Target, the C-terminal nickel-binding domain of the transcription factor NikR from a Planctomycetota bacterium: MRDSLVDEQWQDSESEVVGVVTVVYDHEQRELSHKLTHIQHHFSQAMVSTLHVHLDEHNCLETVVLKGRSGEIKRVAEQLISAKGVKHGKLVATTTGGSLA

Starting minibinder: SSMSAKERVREVARNLLRQAEENGNDDARELAEQLLDLLDELEEFFSDKGEADAALKILVKALIPALNGSEFEAVKFAFSEVFSSS

Backbone model:
Amino acid sequence: MRDSLVDEQWQDSESEVVGVVTVVYDHEQRELSHKLTHIQHHFSQAMVSTLHVHLDEHNCLETVVLKGRSGEIKRVAEQLISAKGVKHGKLVATTTGGSLA
Amino acid sequence: SSMSAKERVREVARNLLRQAEENGNDDARELAEQLLDLLDELEEFFSDKGEADAALKILVKALIPALNGSEFEAVKFAFSEVFSSS
């Protein structure tokens, strides 16, 4: 299968991509909540949608759907994933349009 | 049989919302409501149906391993079916 095409398209930092960032974090870490809000405000025109799930008392899942230049999406993802209190974080990105079809 | 991933996730979210309201499960209700809103936002933002489908598949695939707890098992199962049909 050609599933690796998504990773190859990620290499072009100026191409437009759709990215999904997921982070699992401790909600009691108030600095993370402030950082998420600050990052979301500064990238608001690239943010398509967010999804917030209370997994349990100590774990929240935040999912952010982004569209924009791959370099910008990568920087947003790195800032979210490296935030204090994040236990797990992942970015998956693909090109816009039918490159997967 | 040619149901898109978006249509499948919307059906799952509506069923989850109904069950969550009947059971008084606020966490599941909030997730279902957010999924329905997200699906509408993807449709408005992406004019290309392939882009919206790709974003949704990535999102659902990321959600499955992160959802922990018995209250999310039905959601995890339904999301897993979205991928198993394509």

The site is a largely hydrophobic face of the target's β-sheet. Binder helix 2 runs along the target strand from V48 to H54, helix 3 covers target V20, L61, T63 and V92, and helix 4 reaches target V53 and L55. All structures and binding outcomes here are computed, and none has been checked by experiment.

## F45Y

With F45Y, in binder helix 2, predicted affinity increases. Tyrosine lies against target V48 and K67, just as phenylalanine does. Its hydroxyl may suit the polar surroundings of the lysine, although no new hydrogen bond appears. Elsewhere, binder I58 picks up target V18 and binder L59 loses target T63. This variant becomes the template.

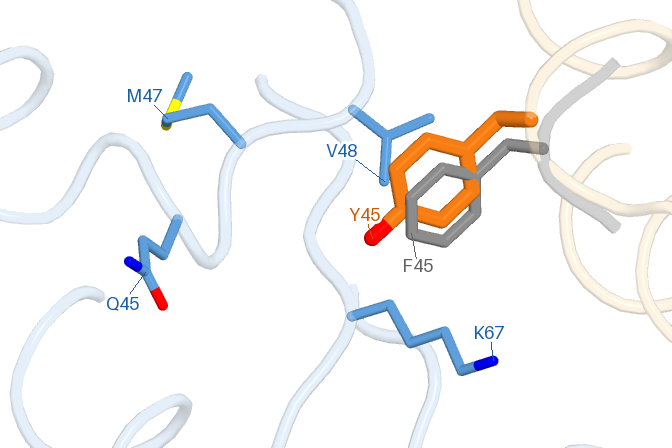
Binder F45Y beside target V48 and K67, with the old side chain gray, the new one orange and target residues blue. Dashes in these pictures mark polar contacts in a single prediction; some don't hold up in repeat predictions, and the text doesn't count them.

## E30L and L59Q

Combining E30L in helix 2 with L59Q in helix 3 sends computed binding sharply down, and the model cannot place the binder reliably. In the template, E30 only grazes target H54, while L59 rests on target V20. A polar amide on that hydrophobic patch is a plausible cause, but the two edits are not separated.

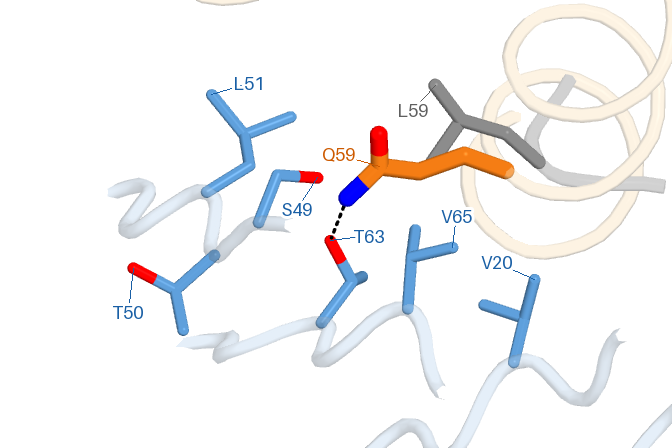
Binder L59Q near target V20, L51, T63 and V65.

## I58N

I58N, in helix 3, is predicted to be strongly deleterious. The isoleucine spans target V18, G19, V20, V92 and T94, whereas the asparagine variant has no dependable docking position. Asparagine probably leaves this nonpolar patch poorly filled and buries an amide with few partners.

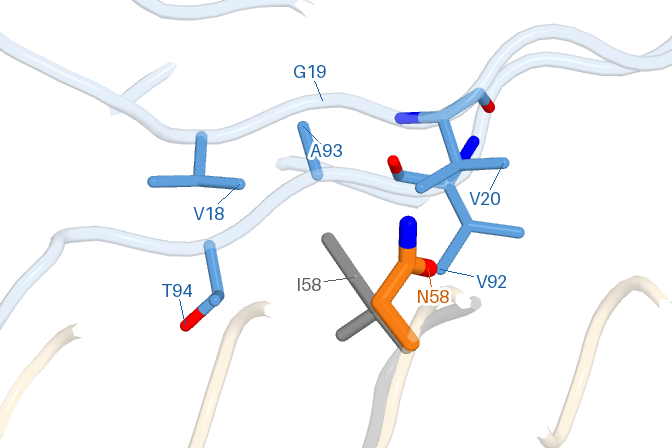
Binder I58N, overlaid on the template's pose, with target V18, V20, V92 and T94.

## E51D

The helix 3 edit E51D underperforms badly in silico. Binder E51 forms a salt bridge with target K67 and a hydrogen bond with target T96; with aspartate, the whole binding mode becomes uncertain. The charge is unchanged, so the likely problem is reach, since aspartate is a methylene shorter.

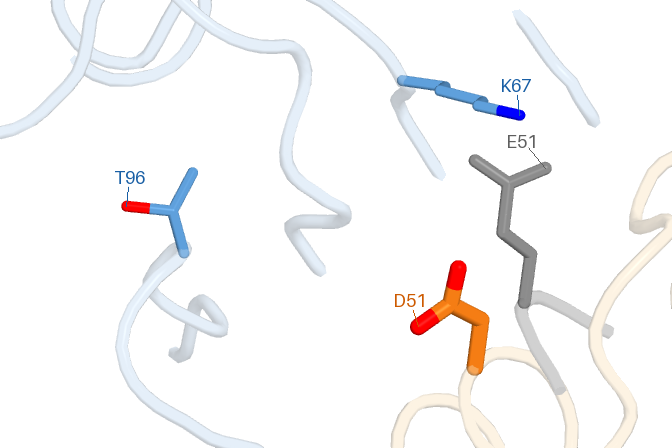
Binder E51D with target K67 and T96.

## A32L and L38V

A32L and L38V together, both in helix 2, make the binder more likely to bind, by the model. Position 32 has no consistent target contact as either residue, and V38 touches target S49 and L51 as L38 does. The smaller valine might fit the strand more snugly, or L32 might firm up the binder's fold, but the contacts do not say which edit helps. Both enter the template.

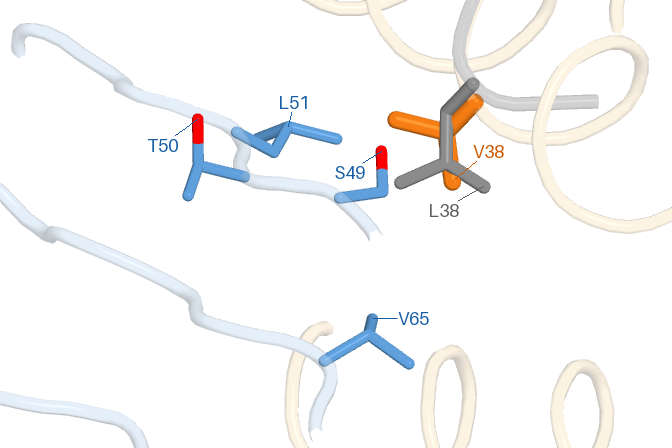
Binder L38V beside target S49, T50 and L51.

## L35Q

Predicted affinity decreases steeply with L35Q, in helix 2. The leucine only brushes target L51, yet the glutamine variant finds no convincing placement. So light a contact hardly explains the loss; L35 may also support the hydrophobic packing that holds the binder's helices in position.

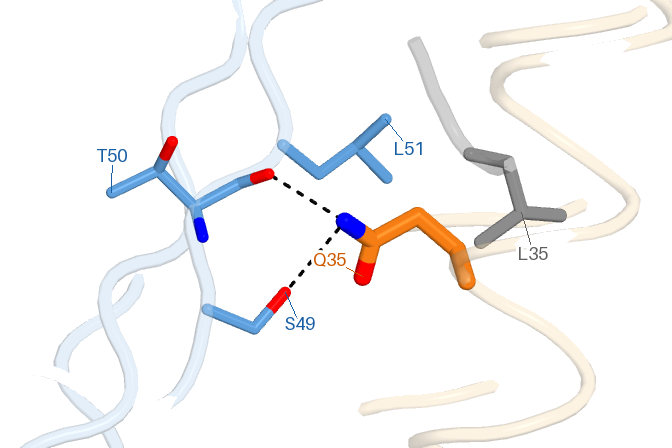
Binder L35Q near target S49, T50 and L51.

## L59V and E73R

The pair L59V and E73R is predicted to be neutral, and the template stays as it is. In helix 3, L59 touches target V20 and V65, while V59 meets target T63 instead. Position 73, in helix 4, makes no lasting target contact with either charge. Neighbors readjust, with binder A66 moving from target L61 to L55, for example. Position 59 seems to tolerate a smaller side chain that is still hydrophobic.

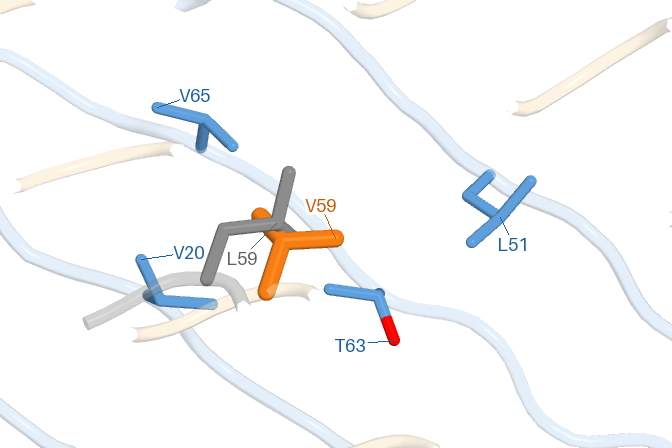
Binder L59V among target V20, T63 and V65.

## Y45P

Y45P makes the binder far less likely to bind, by the model, and leaves its orientation unresolved. Proline removes the ring that covers target V48 and K67. It also lacks a backbone NH, so it may distort the end of helix 2, next to binder F46, another interface residue.

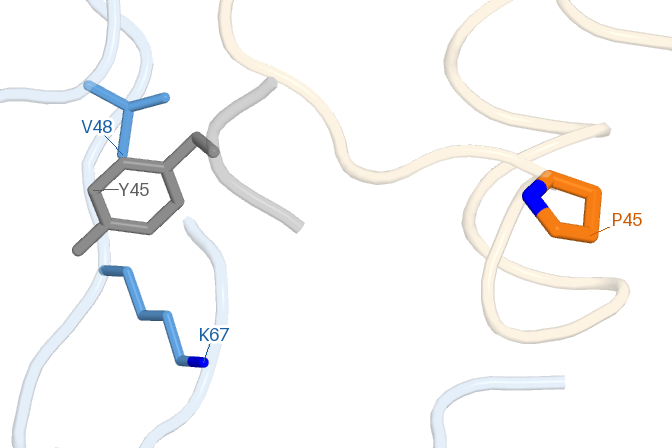
Binder Y45P, overlaid on the template's pose, with target V48 and K67.

## E51G and F72S

When E51G accompanies F72S, computed binding goes down heavily, and no reliable complex emerges. Glycine gives up the salt bridge to target K67, and serine removes the helix 4 ring that sits on target V53 and L55. Opposite ends of the interface change at once, so this variant cannot apportion the loss.

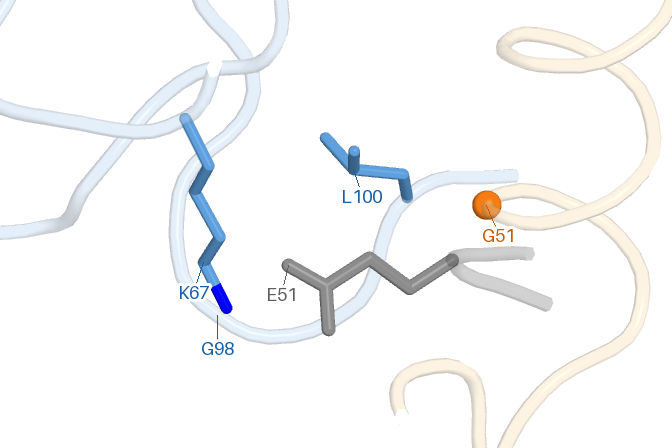
Binder E51G, overlaid on the template's pose, near target K67 and L100.

## F72S

On its own, F72S is predicted to be severely deleterious, again without a trustworthy binding mode. A small polar serine presumably cannot replace phenylalanine over target V53 and L55. This edit is enough to account for the preceding result, which therefore says little about E51G.

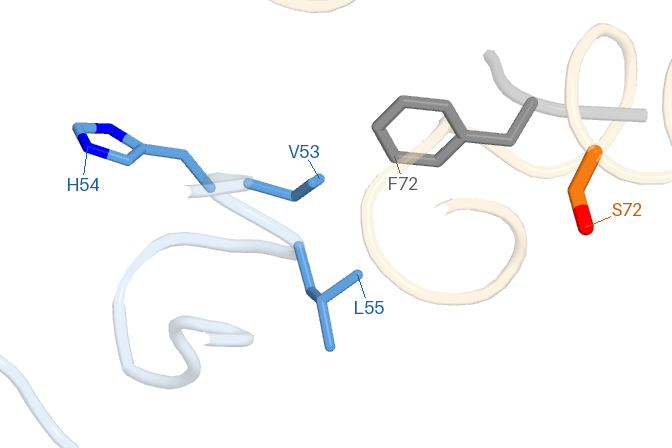
Binder F72S, overlaid on the template's pose, with target V53, H54 and L55.

## D27Y

D27Y, in helix 2, outperforms the template in silico. Aspartate has no stable contact here, but tyrosine lies across target H54, L55 and D56. Binder E30 also gains contact with target V53 and hydrogen bonds to the side chain and backbone of target H54, while binder F72 lets go of V53. The ring likely helps by extending the interface, and removing a negative charge near target D56 may contribute. The edit is carried forward.

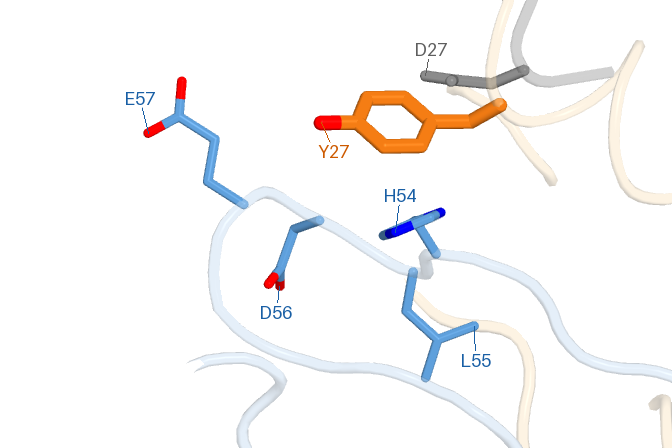
Binder D27Y beside target H54, L55 and D56.

## I58N and L63V

With I58N and L63V, both in helix 3, predicted affinity decreases drastically and the docking is uncertain. The template's I58 covers target V20, V92 and T94, and its L63 touches target T63. I58N is already damaging alone in the model, so valine at 63 cannot be judged, except that it offers no rescue.

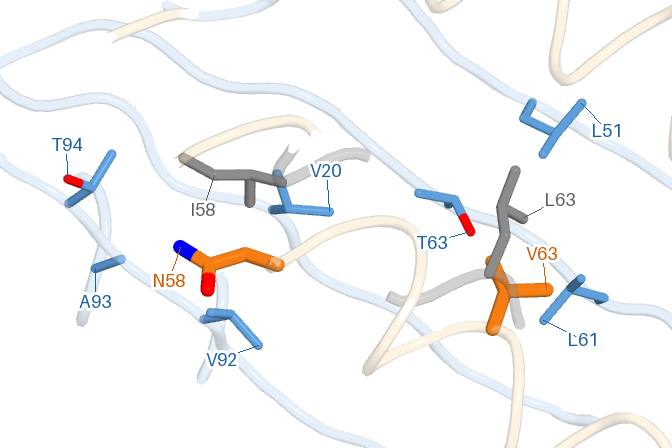
Binder I58N and L63V with target V20, L61, T63, V92 and T94.

## A62G

Computed binding holds about level with A62G, in helix 3, and the template keeps alanine. Its methyl group sits on target V20 and V92, whereas glycine only skims target T22 and V92. Small shifts may compensate: binder L59 gains target T63, and binder L63 trades target T63 for L61.

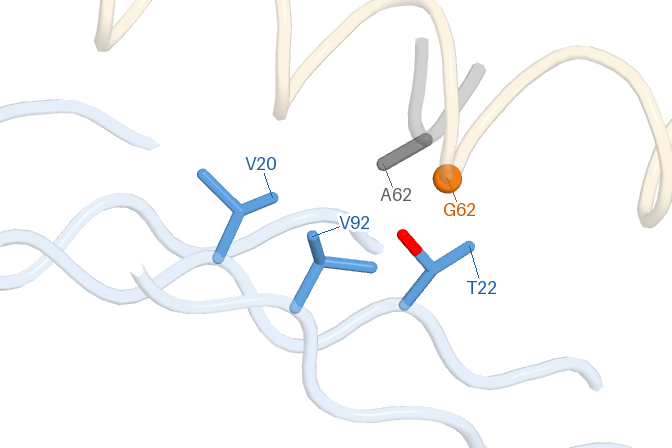
Binder A62G near target V20, T22 and V92.

## P65G

P65G, also in helix 3, underperforms by a wide margin in silico. Neither residue contacts the target consistently, but binder E30 loses target V53 and binder L59 loses target V20. The effect is probably indirect, with proline setting a local helix shape that flexible glycine cannot hold.

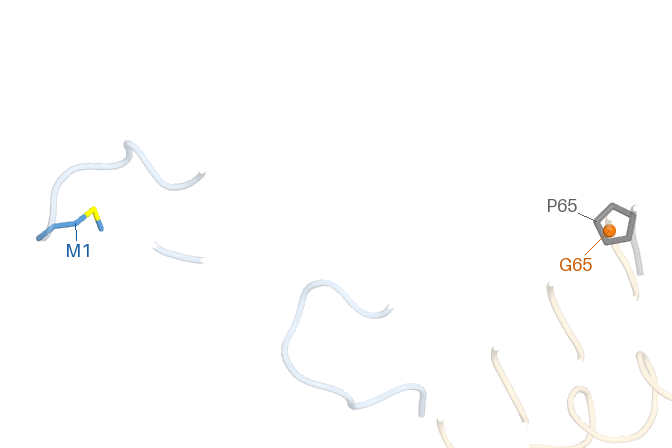
Binder P65G with target M1.

## P65L

For P65L, computed binding goes far down as well, and the model settles on no clear arrangement. There is no steady target contact to lose at this position. Since leucine favors helices and glycine loosens them, the two results suggest that proline's particular backbone geometry is what matters.

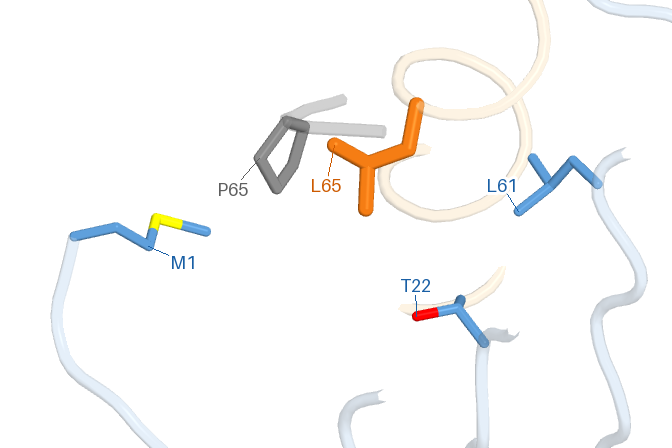
Binder P65L, overlaid on the template's pose, with target M1, T22 and L61.

## A55L

A55L, in helix 3, is predicted to be highly deleterious. Alanine makes only glancing contact with target V18; leucine presses on target V18 and V65, and binder A54 gains target L100. These added contacts do not explain the decline, though the larger side chain may crowd the helix against the sheet.

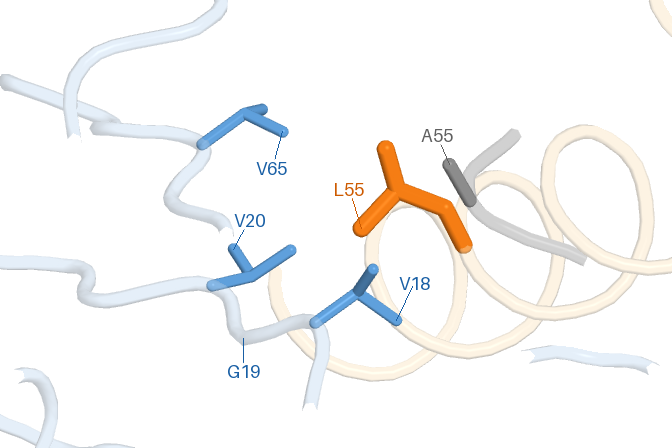
Binder A55L near target V18, V20 and V65.

## What the predictions favor

The best design carries D27Y, A32L, L38V and F45Y, with a confidently modelled interface and far better predicted binding than the start: SSMSAKERVREVARNLLRQAEENGNDYARELLEQLLDVLDELEEYFSDKGEADAALKILVKALIPALNGSEFEAVKFAFSEVFSSS

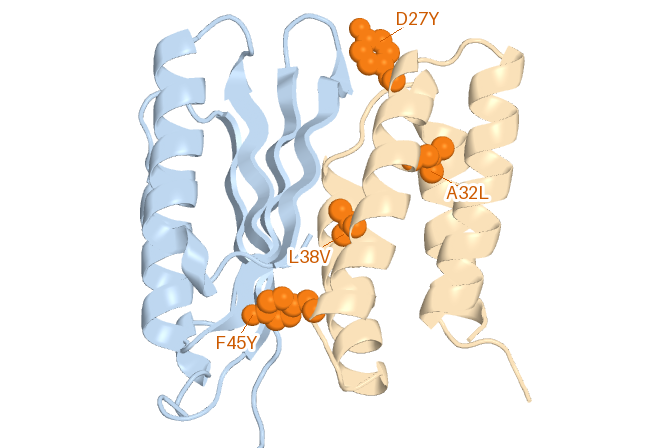
The final complex, with the target pale blue, the binder pale orange and side chains that differ from the start as orange spheres.

The predictions favor a hydrophobic center with aromatic residues at both ends. Binder I58 covers the target's V20, V92 and T94 patch, flanked by nonpolar L59 and A62, where somewhat smaller residues appear tolerated. Binder L31 and V38 rest on target L51. At one end, binder Y45 and F46 cover target V48 and K67, with tyrosine preferred to phenylalanine at 45. At the other, binder Y27 and F72 meet around target L55.

Among polar contacts, the model prefers glutamate to aspartate at binder position 51 for reaching target K67. Binder E30, Q34 and E41 hydrogen-bond to target H54, the H52 backbone and S49, respectively, though none is tested alone.

In the binder, the predictions argue against polar replacements at 35, 58 and 72, proline at 45, extra bulk at 55, and replacing P65, even though it has no steady contact with the target.